# A nanobody against a Nudix hydrolase domain

The starting design is a nanobody (VHH) of 114 residues that rests all three of its CDR loops on a Nudix hydrolase domain-containing protein from Planctomycetota. Every structure and binding outcome here comes from computer models, and none is measured.

Target sequence: MASSENTAIQQAAAIPYRYREREPEFCMITSIRQGTWGFPKGIIDPGETAEETALKEAEEEAGLHGRIAGDLLGRYEYCKWGAVLAVKVYLMQVTAADDDWQEADLRKRRWFRAEEALAAIDRSELRELLAAARQRIESQSG

Starting nanobody: QVQLQESGGGLVQAGGSLRLSCAASGSTSRIYVWGWYRQAPGKQREFVAISIGERLEYAGSVKGRFTISRDNAKNTVYLQMNSLEPEDTAVYYCNVYKKELSYWGQGTQVTVSA

Modelled complex:
């Protein structure tokens, strides 16, 4: 399968976090079909930035509002439909969470402490990105 | 919810052409992936063609003969089938992917006679 950023379908994702009792918690959601834990993500629409898409998908998929925290955290690729999908990942500081949101009936939403989130993630690239998120959050408190 | 309606199937002689259409209705915004699949009697459903944004991909057996295209204003995807062979005989299904869910049409029969 040919792989090039110029031919890949572009997606953006958010790793949403908040502080509780002075510790970071990360918000994860289940995929609709397989029920596996991950983070909100979606295809970048024409005219949207990756950051705008990450925030939009966090609102639609997880009912979360907030701000992008810093620059691009990282990226990963995967294959679907015979094509490469390239995902840009951003750290998102959550300022509010809705109790009722667009995809509430399709997905579970849960707040995880960092070690619980690491244990819930199957994909090694996402575990690496969560580690990067933790480092960024720690440096912000310093 | 997305509802899909295929049309354009029928009986055609080998070497002939048909154009299949699939119209989407319901919640059709933000559908980026449209596909055509087919199933011959006693066989598994197989990939034919897919449109992913501006990218088009085809099964090897139909490449050069079939063309997928879409009309965004009509929420319709097409499959132009040229140089048809009896081996192309199958029920052809339209498929869209939206928010991790696949939606399928009921299918349209294409029969290619020798």
């Amino acid at each position: 399968m040919a792989s090039s950023e110029n031919t890949a379908i572009q997606q953006a994702a958010a790793i949403p976090y908040r502080y509780r009792e002075r510790e970071p918690e990360f918000c994860m959601i289940t995929s609709i079909r397989q029920g596996t834990w991950g983070f909100p993500k979606g295809i970048i629409d024409p005219g949207e930035t990756a950051e705008e898409t990450a925030l939009k998908e966090a609102e639609e998929e997880a009912g979360l509002h907030g701000r992008i925290a810093g620059d691009l955290l990282g990226r990963y690729e995967y294959c679907k439909w015979g094509a490469v999908l390239a995902v840009k990942v951003y750290l998102m500081q959550v300022t509010a969470a809705d109790d009722d949101w667009q995809e509430a009936d399709l997905r579970k939403r849960r707040w995880f402490r960092a070690e619980e989130a690491l244990a819930a993630i199957d994909r090694s690239e996402l575990r690496e990105l969560l580690a990067a998120a933790r480092q960024r959050i720690e440096s912000q408190s310093g | 919810q997305v509802q899909l309606q295929e049309s354009g199937g029928g009986l055609v002689q080998a070497g002939g052409s048909l154009r299949l259409s699939c119209a989407a209705s319901g919640s059709t915004s933000r559908i980026y992936v449209w596909g055509w699949y087919r199933q011959a009697p006693g066989k598994q459903r197989e990939f034919v063609a897919i449109s992913i944004g501006e990218r088009l991909e085809y099964a090897g057996s139909v490449k050069g003969r079939f063309t997928i295209s879409r009309d965004n204003a009509k929420n319709t995807v097409y499959l132009q089938m040229n140089s048809l062979e009896p081996e192309d005989t199958a029920v052809y299904y339209c498929n869209v992917y939206k928010k991790e869910l696949s939606y399928w049409g009921q299918g349209t029969q294409v029969t290619v006679s020798a």

Numbering runs sequentially along each chain and follows no antibody scheme.

The binder's Val33 (CDR1), Ile50 and Ile52 (CDR2) and Tyr97 (CDR3) gather around Trp81, in a target loop. The binder's Arg30 and Lys99 face acidic residues on a target helix, while its Glu100 and Leu101 meet the loop carrying the target's Ile32. Each variant is compared with the parent sequence, meaning the best design so far.

## The acidic patch and neighbouring contacts

The predicted affinity conferred by Tyr97His with Lys99Leu, both in CDR3, trails that of the parent sequence. In the parent, Tyr97 lies against the target's Trp81, and Lys99 forms salt bridges with the target's Glu57, Glu60, Glu61 and Glu103. The variant cannot be placed reliably, so its contacts are unknown. Putting a hydrocarbon among those carboxylates is a plausible cost, although the changes are not separated.

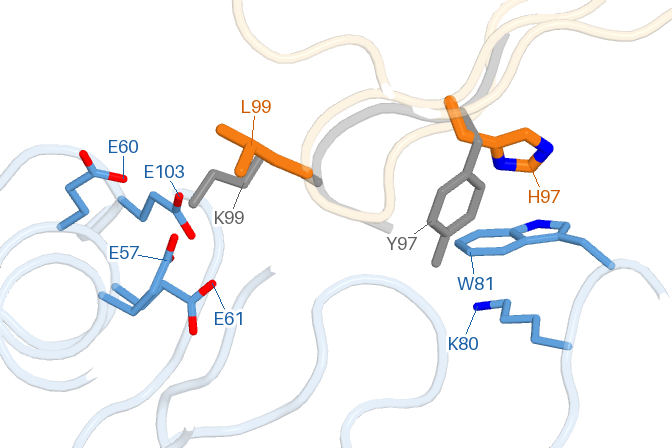
Lys99Leu and Tyr97His laid onto the parent's pose near the target's Glu57, Glu60, Glu61, Trp81 and Glu103, with old side chains gray, new ones orange and target residues blue. These views use one predicted model apiece and draw its polar contacts as dashes; the text goes by what most predictions agree on, which may be fewer bonds.

The CDR1 variant Arg30Tyr with Tyr32Met gives a predicted loss of affinity. Arg30 pairs with the target's Glu57 and Glu60, despite the like charge of Lys56 nearby, while Tyr32 touches the target's Ile43 and hydrogen-bonds to Asp45. The changes remove both the charge and that hydrogen-bond donor, and no dependable binding mode emerges.

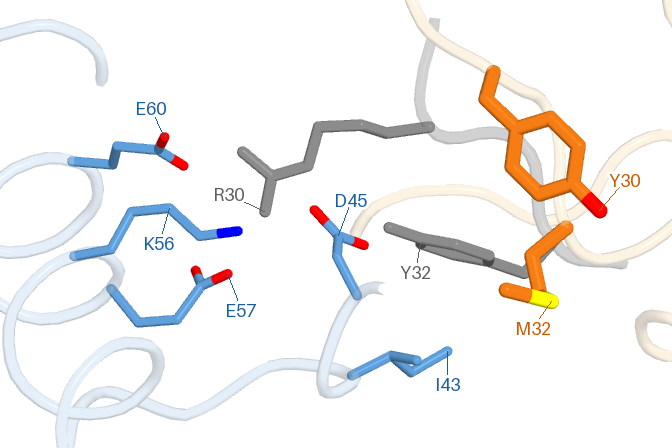
Arg30Tyr and Tyr32Met laid onto the parent's pose, with the target's Ile43, Asp45, Lys56, Glu57 and Glu60.

## The hydrophobic surfaces

Ile50Val with Leu101Trp seems to diminish predicted affinity. Ile50 ordinarily leans on the target's Trp81, and Leu101 on the target's Ile32. One side chain shrinks and the other grows considerably, but with the variant's position uncertain, neither a gap nor a clash can be established.

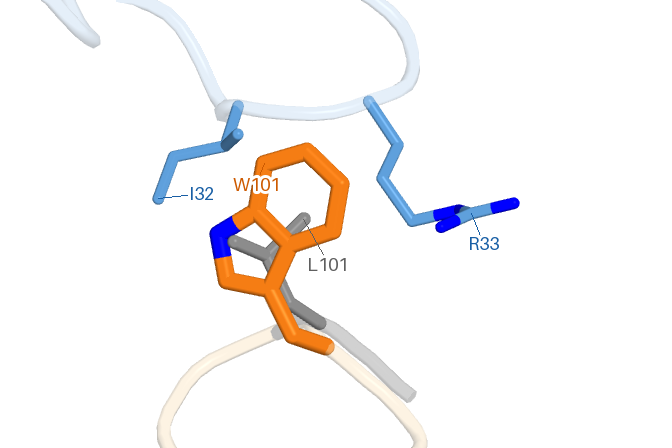
Leu101Trp beside the target's Ile32 and Arg33.

The modelled affinity of Tyr32Trp with Ile52Glu falls below the parent's, and the complex is poorly defined. Ile52 normally nestles against the target's Ile9 and Trp81, nonpolar surroundings that would offer a glutamate little in return for shedding water. Tryptophan also replaces the hydroxyl-bearing ring that bonds to the target's Asp45, so either change may contribute.

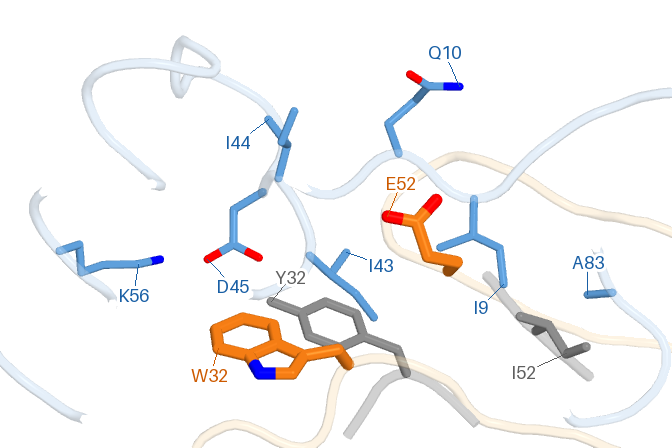
Tyr32Trp and Ile52Glu, with target residues including Ile9, Ile43 and Asp45.

Ile52Leu alone brings a predicted affinity loss. Leucine matches isoleucine in size and hydrophobicity but branches one carbon farther from the backbone. The model no longer settles on a pose, which suggests that shape matters in the fit against the target's Ile9 and Trp81.

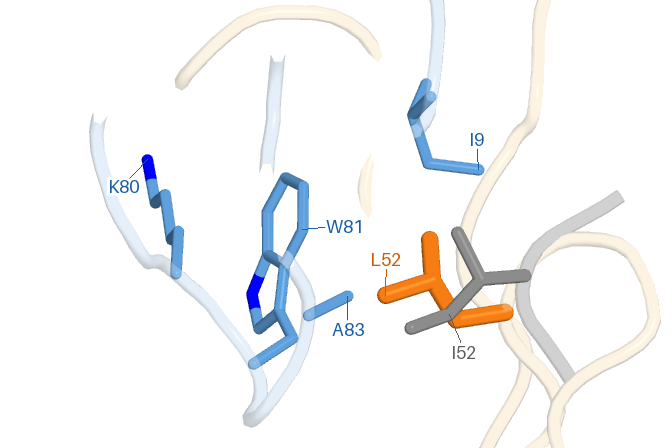
Ile52Leu with the target's Ile9, Lys80, Trp81 and Ala83.

## CDR3 at the target's Ile32 loop

Glu100Ile with Ser102Tyr appears to weaken binding in the model. Glu100 rests against the target's Ser31 and Ile32, hydrogen-bonds to the Ile32 backbone and forms a salt bridge with Arg107; the binder's Ser102 only grazes the target's Arg33. Isoleucine's side chain can supply neither polar interaction, though the added tyrosine might also help explain why the placement becomes doubtful.

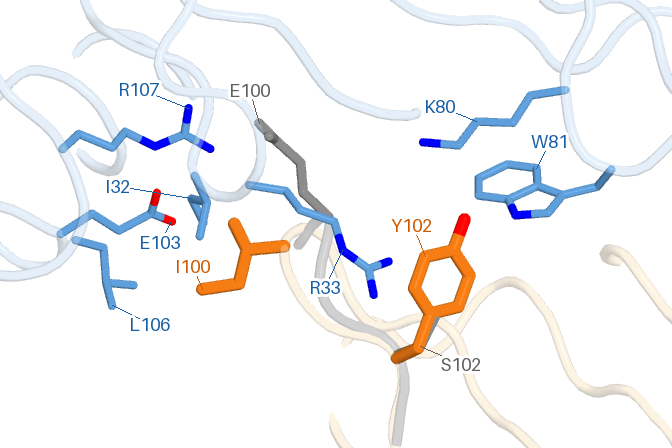
Glu100Ile and Ser102Tyr laid onto the parent's pose, with target residues including Ile32, Arg33 and Arg107.

The affinity computed for Arg30Glu with Glu100Leu trails the parent's. Position 30 now carries the same charge as its former partners, the target's Glu57 and Glu60, and position 100 has no charge to offer the target's Arg107. Both are possible liabilities, and no trustworthy pose is available to distinguish them.

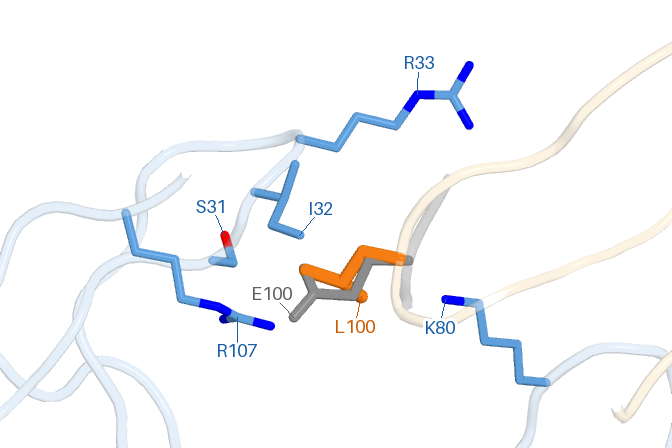
Glu100Leu laid onto the parent's pose, near the target's Ser31, Ile32, Arg33 and Arg107.

Glu100Thr by itself yields a predicted loss, again without a settled complex. Threonine is polar, but it is short and neutral. The likely lesson is that glutamate's reach and charge are needed to engage both the target's Ile32 backbone and Arg107.

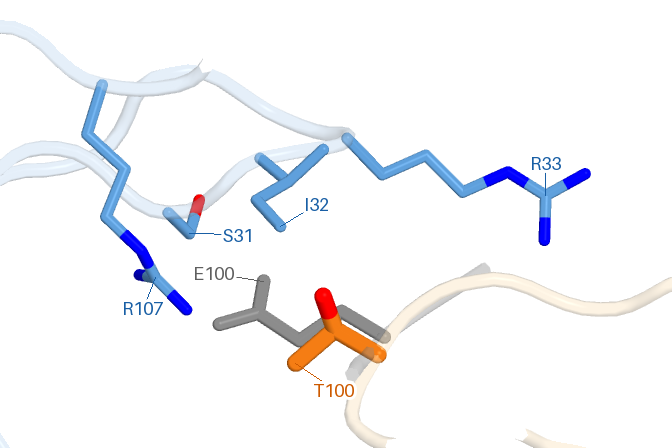
Glu100Thr laid onto the parent's pose, with the target's Ser31, Ile32, Arg33 and Arg107.

## The Trp81 surface and the charged sites

Ile50Met with Ile52Tyr seems to lower computed affinity. Both isoleucines contact the target's Trp81, and the variant substitutes a flexible chain and a broad ring. Its docking is unresolved. Since even leucine fares poorly at 52, tyrosine is a reasonable suspect, while methionine's own effect is unknown.

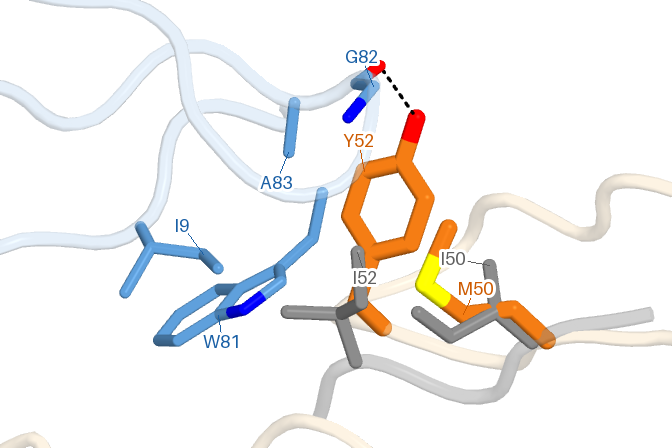
Ile52Tyr and Ile50Met with the target's Ile9, Trp81, Gly82 and Ala83.

The predicted affinity conferred by Lys99Asn is lower than the parent's. Lysine extends a positive charge into the target's cluster of Glu57, Glu60, Glu61 and Glu103. Asparagine is shorter and uncharged, and the model loses its hold on the pose, suggesting that polarity alone cannot replace those salt bridges.

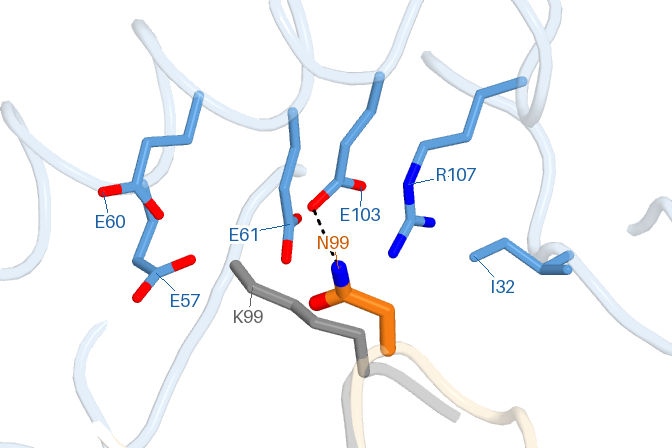
Lys99Asn with target residues including Glu57, Glu60, Glu61 and Glu103.

Arg30Lys with Lys99Tyr results in a predicted affinity loss and an uncertain orientation. Position 30 keeps its positive charge, but position 99 becomes neutral and bulky. The outcome fits a need for lysine among the target's glutamates and says little about Lys30 itself.

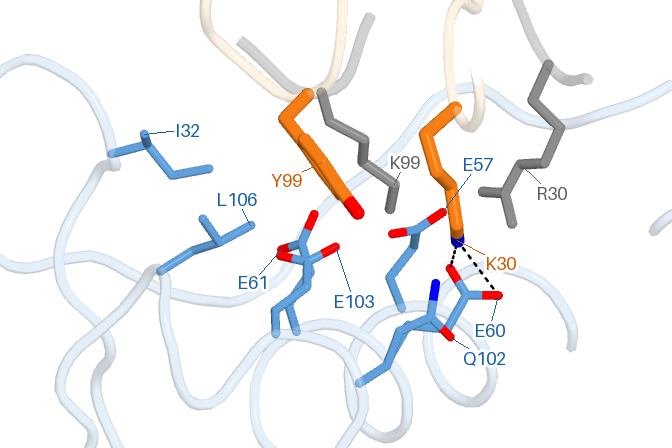
Lys99Tyr and Arg30Lys with target residues including Glu57, Glu60, Glu61 and Glu103.

## CDR2 and its surroundings

Ile52Asn seems to reduce modelled affinity. A polar amide replaces the hydrocarbon touching the target's Ile9 and Trp81, and no convincing arrangement is found. Asparagine probably supplies neither the shape nor the nonpolar surface this spot favors.

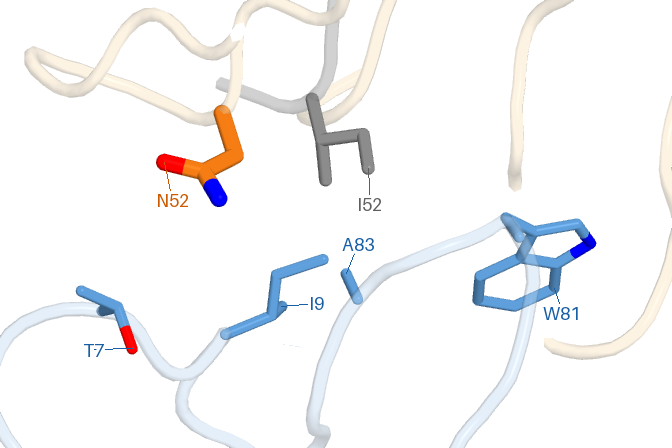
Ile52Asn with the target's Thr7, Ile9, Trp81 and Ala83.

The predicted affinity conferred by Ile50Trp roughly equals the parent's. Tryptophan lies against the target's Trp81, as isoleucine does, and the binder's Lys99 gains close contact with the target's Glu103. Position 50 apparently has room for a large ring but draws no clear benefit from it, so Ile50 stays.

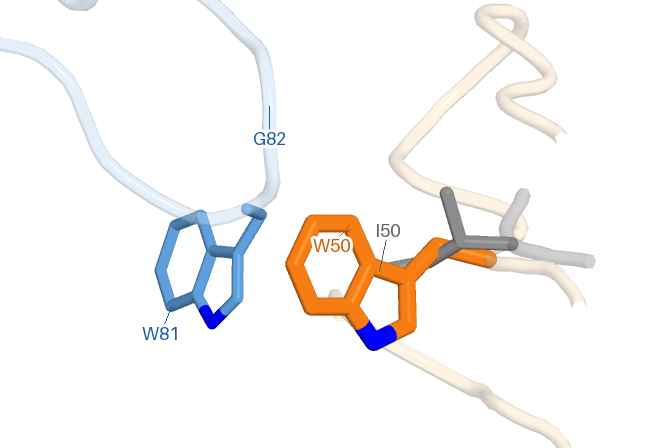
Ile50Trp beside the target's Trp81 and Gly82.

Ile52Asn with Glu100Leu gives a predicted loss. The pair removes the isoleucine touching the target's Ile9 and Trp81 and the carboxylate paired with its Arg107, leaving the binding mode in doubt. Asn52 is already unfavorable alone, so leucine's share cannot be judged.

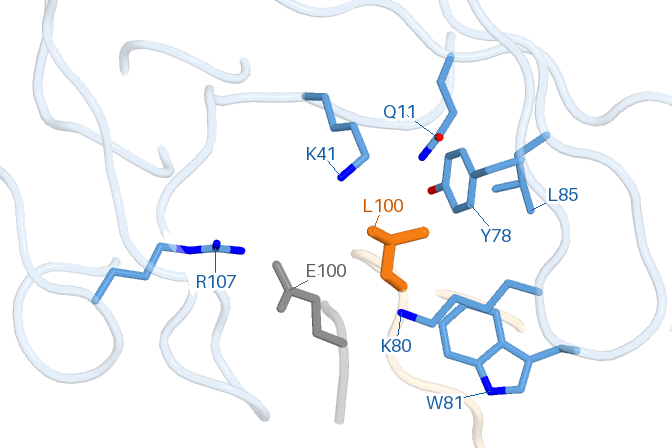
Glu100Leu with target residues including Lys41, Tyr78, Lys80, Trp81 and Arg107.

Gly53Val seems to enhance predicted affinity. Glycine has no consistent contact with the target, whereas valine reaches the target's Ile9 and Ile43, both on strands. The binder's Lys99 also draws against the target's Glu103. Valine plausibly helps by covering nonpolar surface while leaving the existing contact residues in place. This variant becomes the parent sequence.

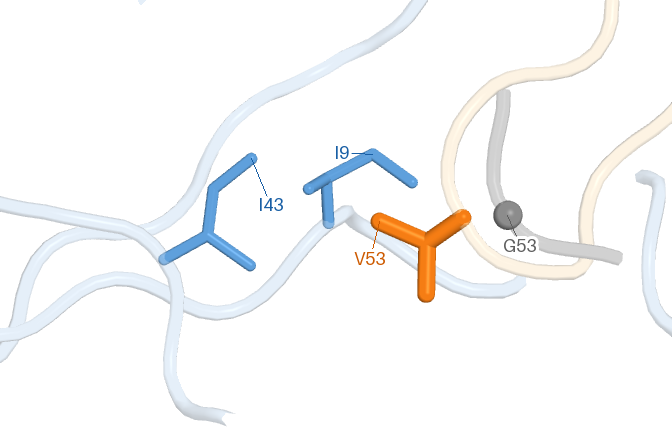
Gly53Val with the target's Ile9 and Ile43.

## Contacts with Asp45, Glu60 and the Trp81 region

The predicted affinity conferred by Tyr32His with Tyr97His exceeds that of the Val53 parent. His32 keeps tyrosine's contact with the target's Ile43 and its hydrogen bond to Asp45, though it packs less against Asp45. His97 gives up contact with the target's Lys80 but stays against Trp81 and adds a hydrogen bond to it. The binder's Arg55 also comes to touch the target's Ile9.

Histidine's compact, hydrogen-bonding ring may suit either site, and the credit cannot be divided. Its presence at 97 here does suggest that Lys99Leu was the main burden in the first variant. Both histidines pass into the parent sequence.

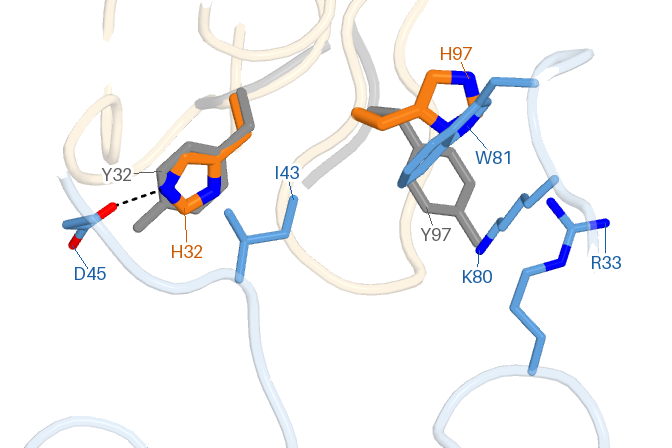
Tyr32His and Tyr97His with the target's Arg33, Ile43, Asp45, Lys80 and Trp81.

Arg30Asn gives approximate parity in predicted affinity. Arginine's salt bridges with the target's Glu57 and Glu60 give way to a hydrogen bond to Glu60. Contact with the target's Lys56 also disappears, and relief from that like charge may offset the lost attraction. A positive charge thus looks optional here, although the parent keeps Arg30.

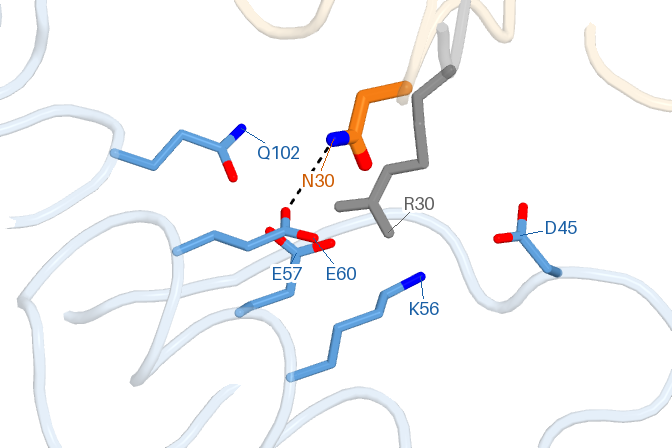
Arg30Asn with target residues including Lys56, Glu57 and Glu60.

Arg55Tyr with His97Trp seems to strengthen binding in the model. In CDR2, Tyr55 retains arginine's contacts with the target's Ile9 and Ala83 but loses its hydrogen bond to the Thr7 backbone. Trp97 likewise gives up the hydrogen bond to the target's Trp81, while lying against both Trp81 and Lys80. The binder's Val53 moves off the target's Ile43. Broader aromatic packing may outweigh these losses, though neither change is tested alone. Both are kept.

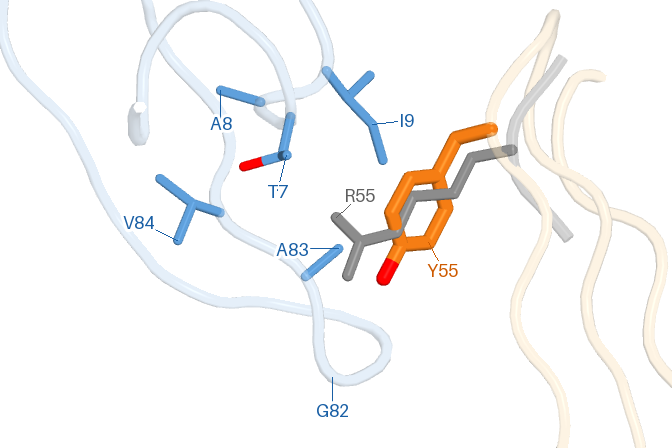
Arg55Tyr with target residues including Thr7, Ile9 and Ala83.

## What the target asks of a binder

That last variant is the best design overall, carrying Tyr32His, Gly53Val, Arg55Tyr and Tyr97Trp relative to the start. Its predicted binding is far better than the starting design's, and its interface is modelled with confidence. In this complex, Val53 rests against the target's Pro46.

Final nanobody: QVQLQESGGGLVQAGGSLRLSCAASGSTSRIHVWGWYRQAPGKQREFVAISIVEYLEYAGSVKGRFTISRDNAKNTVYLQMNSLEPEDTAVYYCNVWKKELSYWGQGTQVTVSA

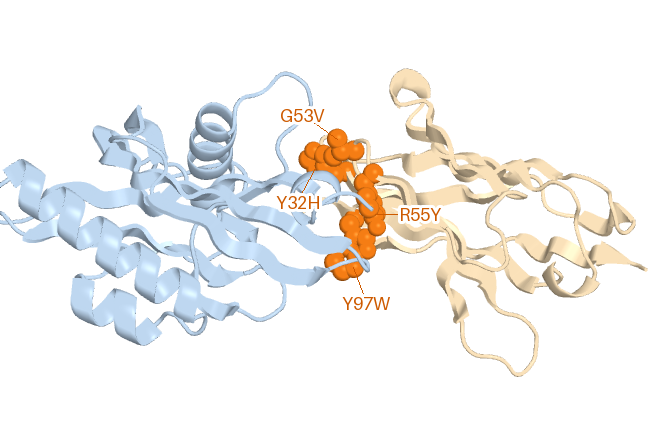
The whole final complex, with the target pale blue, the binder pale orange and side chains that differ from the start as orange spheres.

The predictions favor two charged anchors in CDR3: Lys99 in the target's glutamate cluster, and Glu100 reaching the target's Arg107 and Ile32 backbone. They also favor a nonpolar surround for the target's Trp81, provided by the binder's Val33, Ile50, Ile52 and Trp97. Position 52 prefers isoleucine to everything tried, whereas position 50 also accepts tryptophan.

Nearby, the models favor valine over glycine at binder position 53. The best combination also has an aromatic residue at 55 against the target's Ile9 and Ala83, a hydrogen-bonding ring at 32 facing Asp45, and Leu101 on the target's Ile32, though none of these is tested in isolation. Binder position 30 accommodates either arginine or asparagine near the target's Glu60. What the predictions most clearly advise against is neutralizing Lys99 or Glu100, or altering the shape or polarity of Ile52.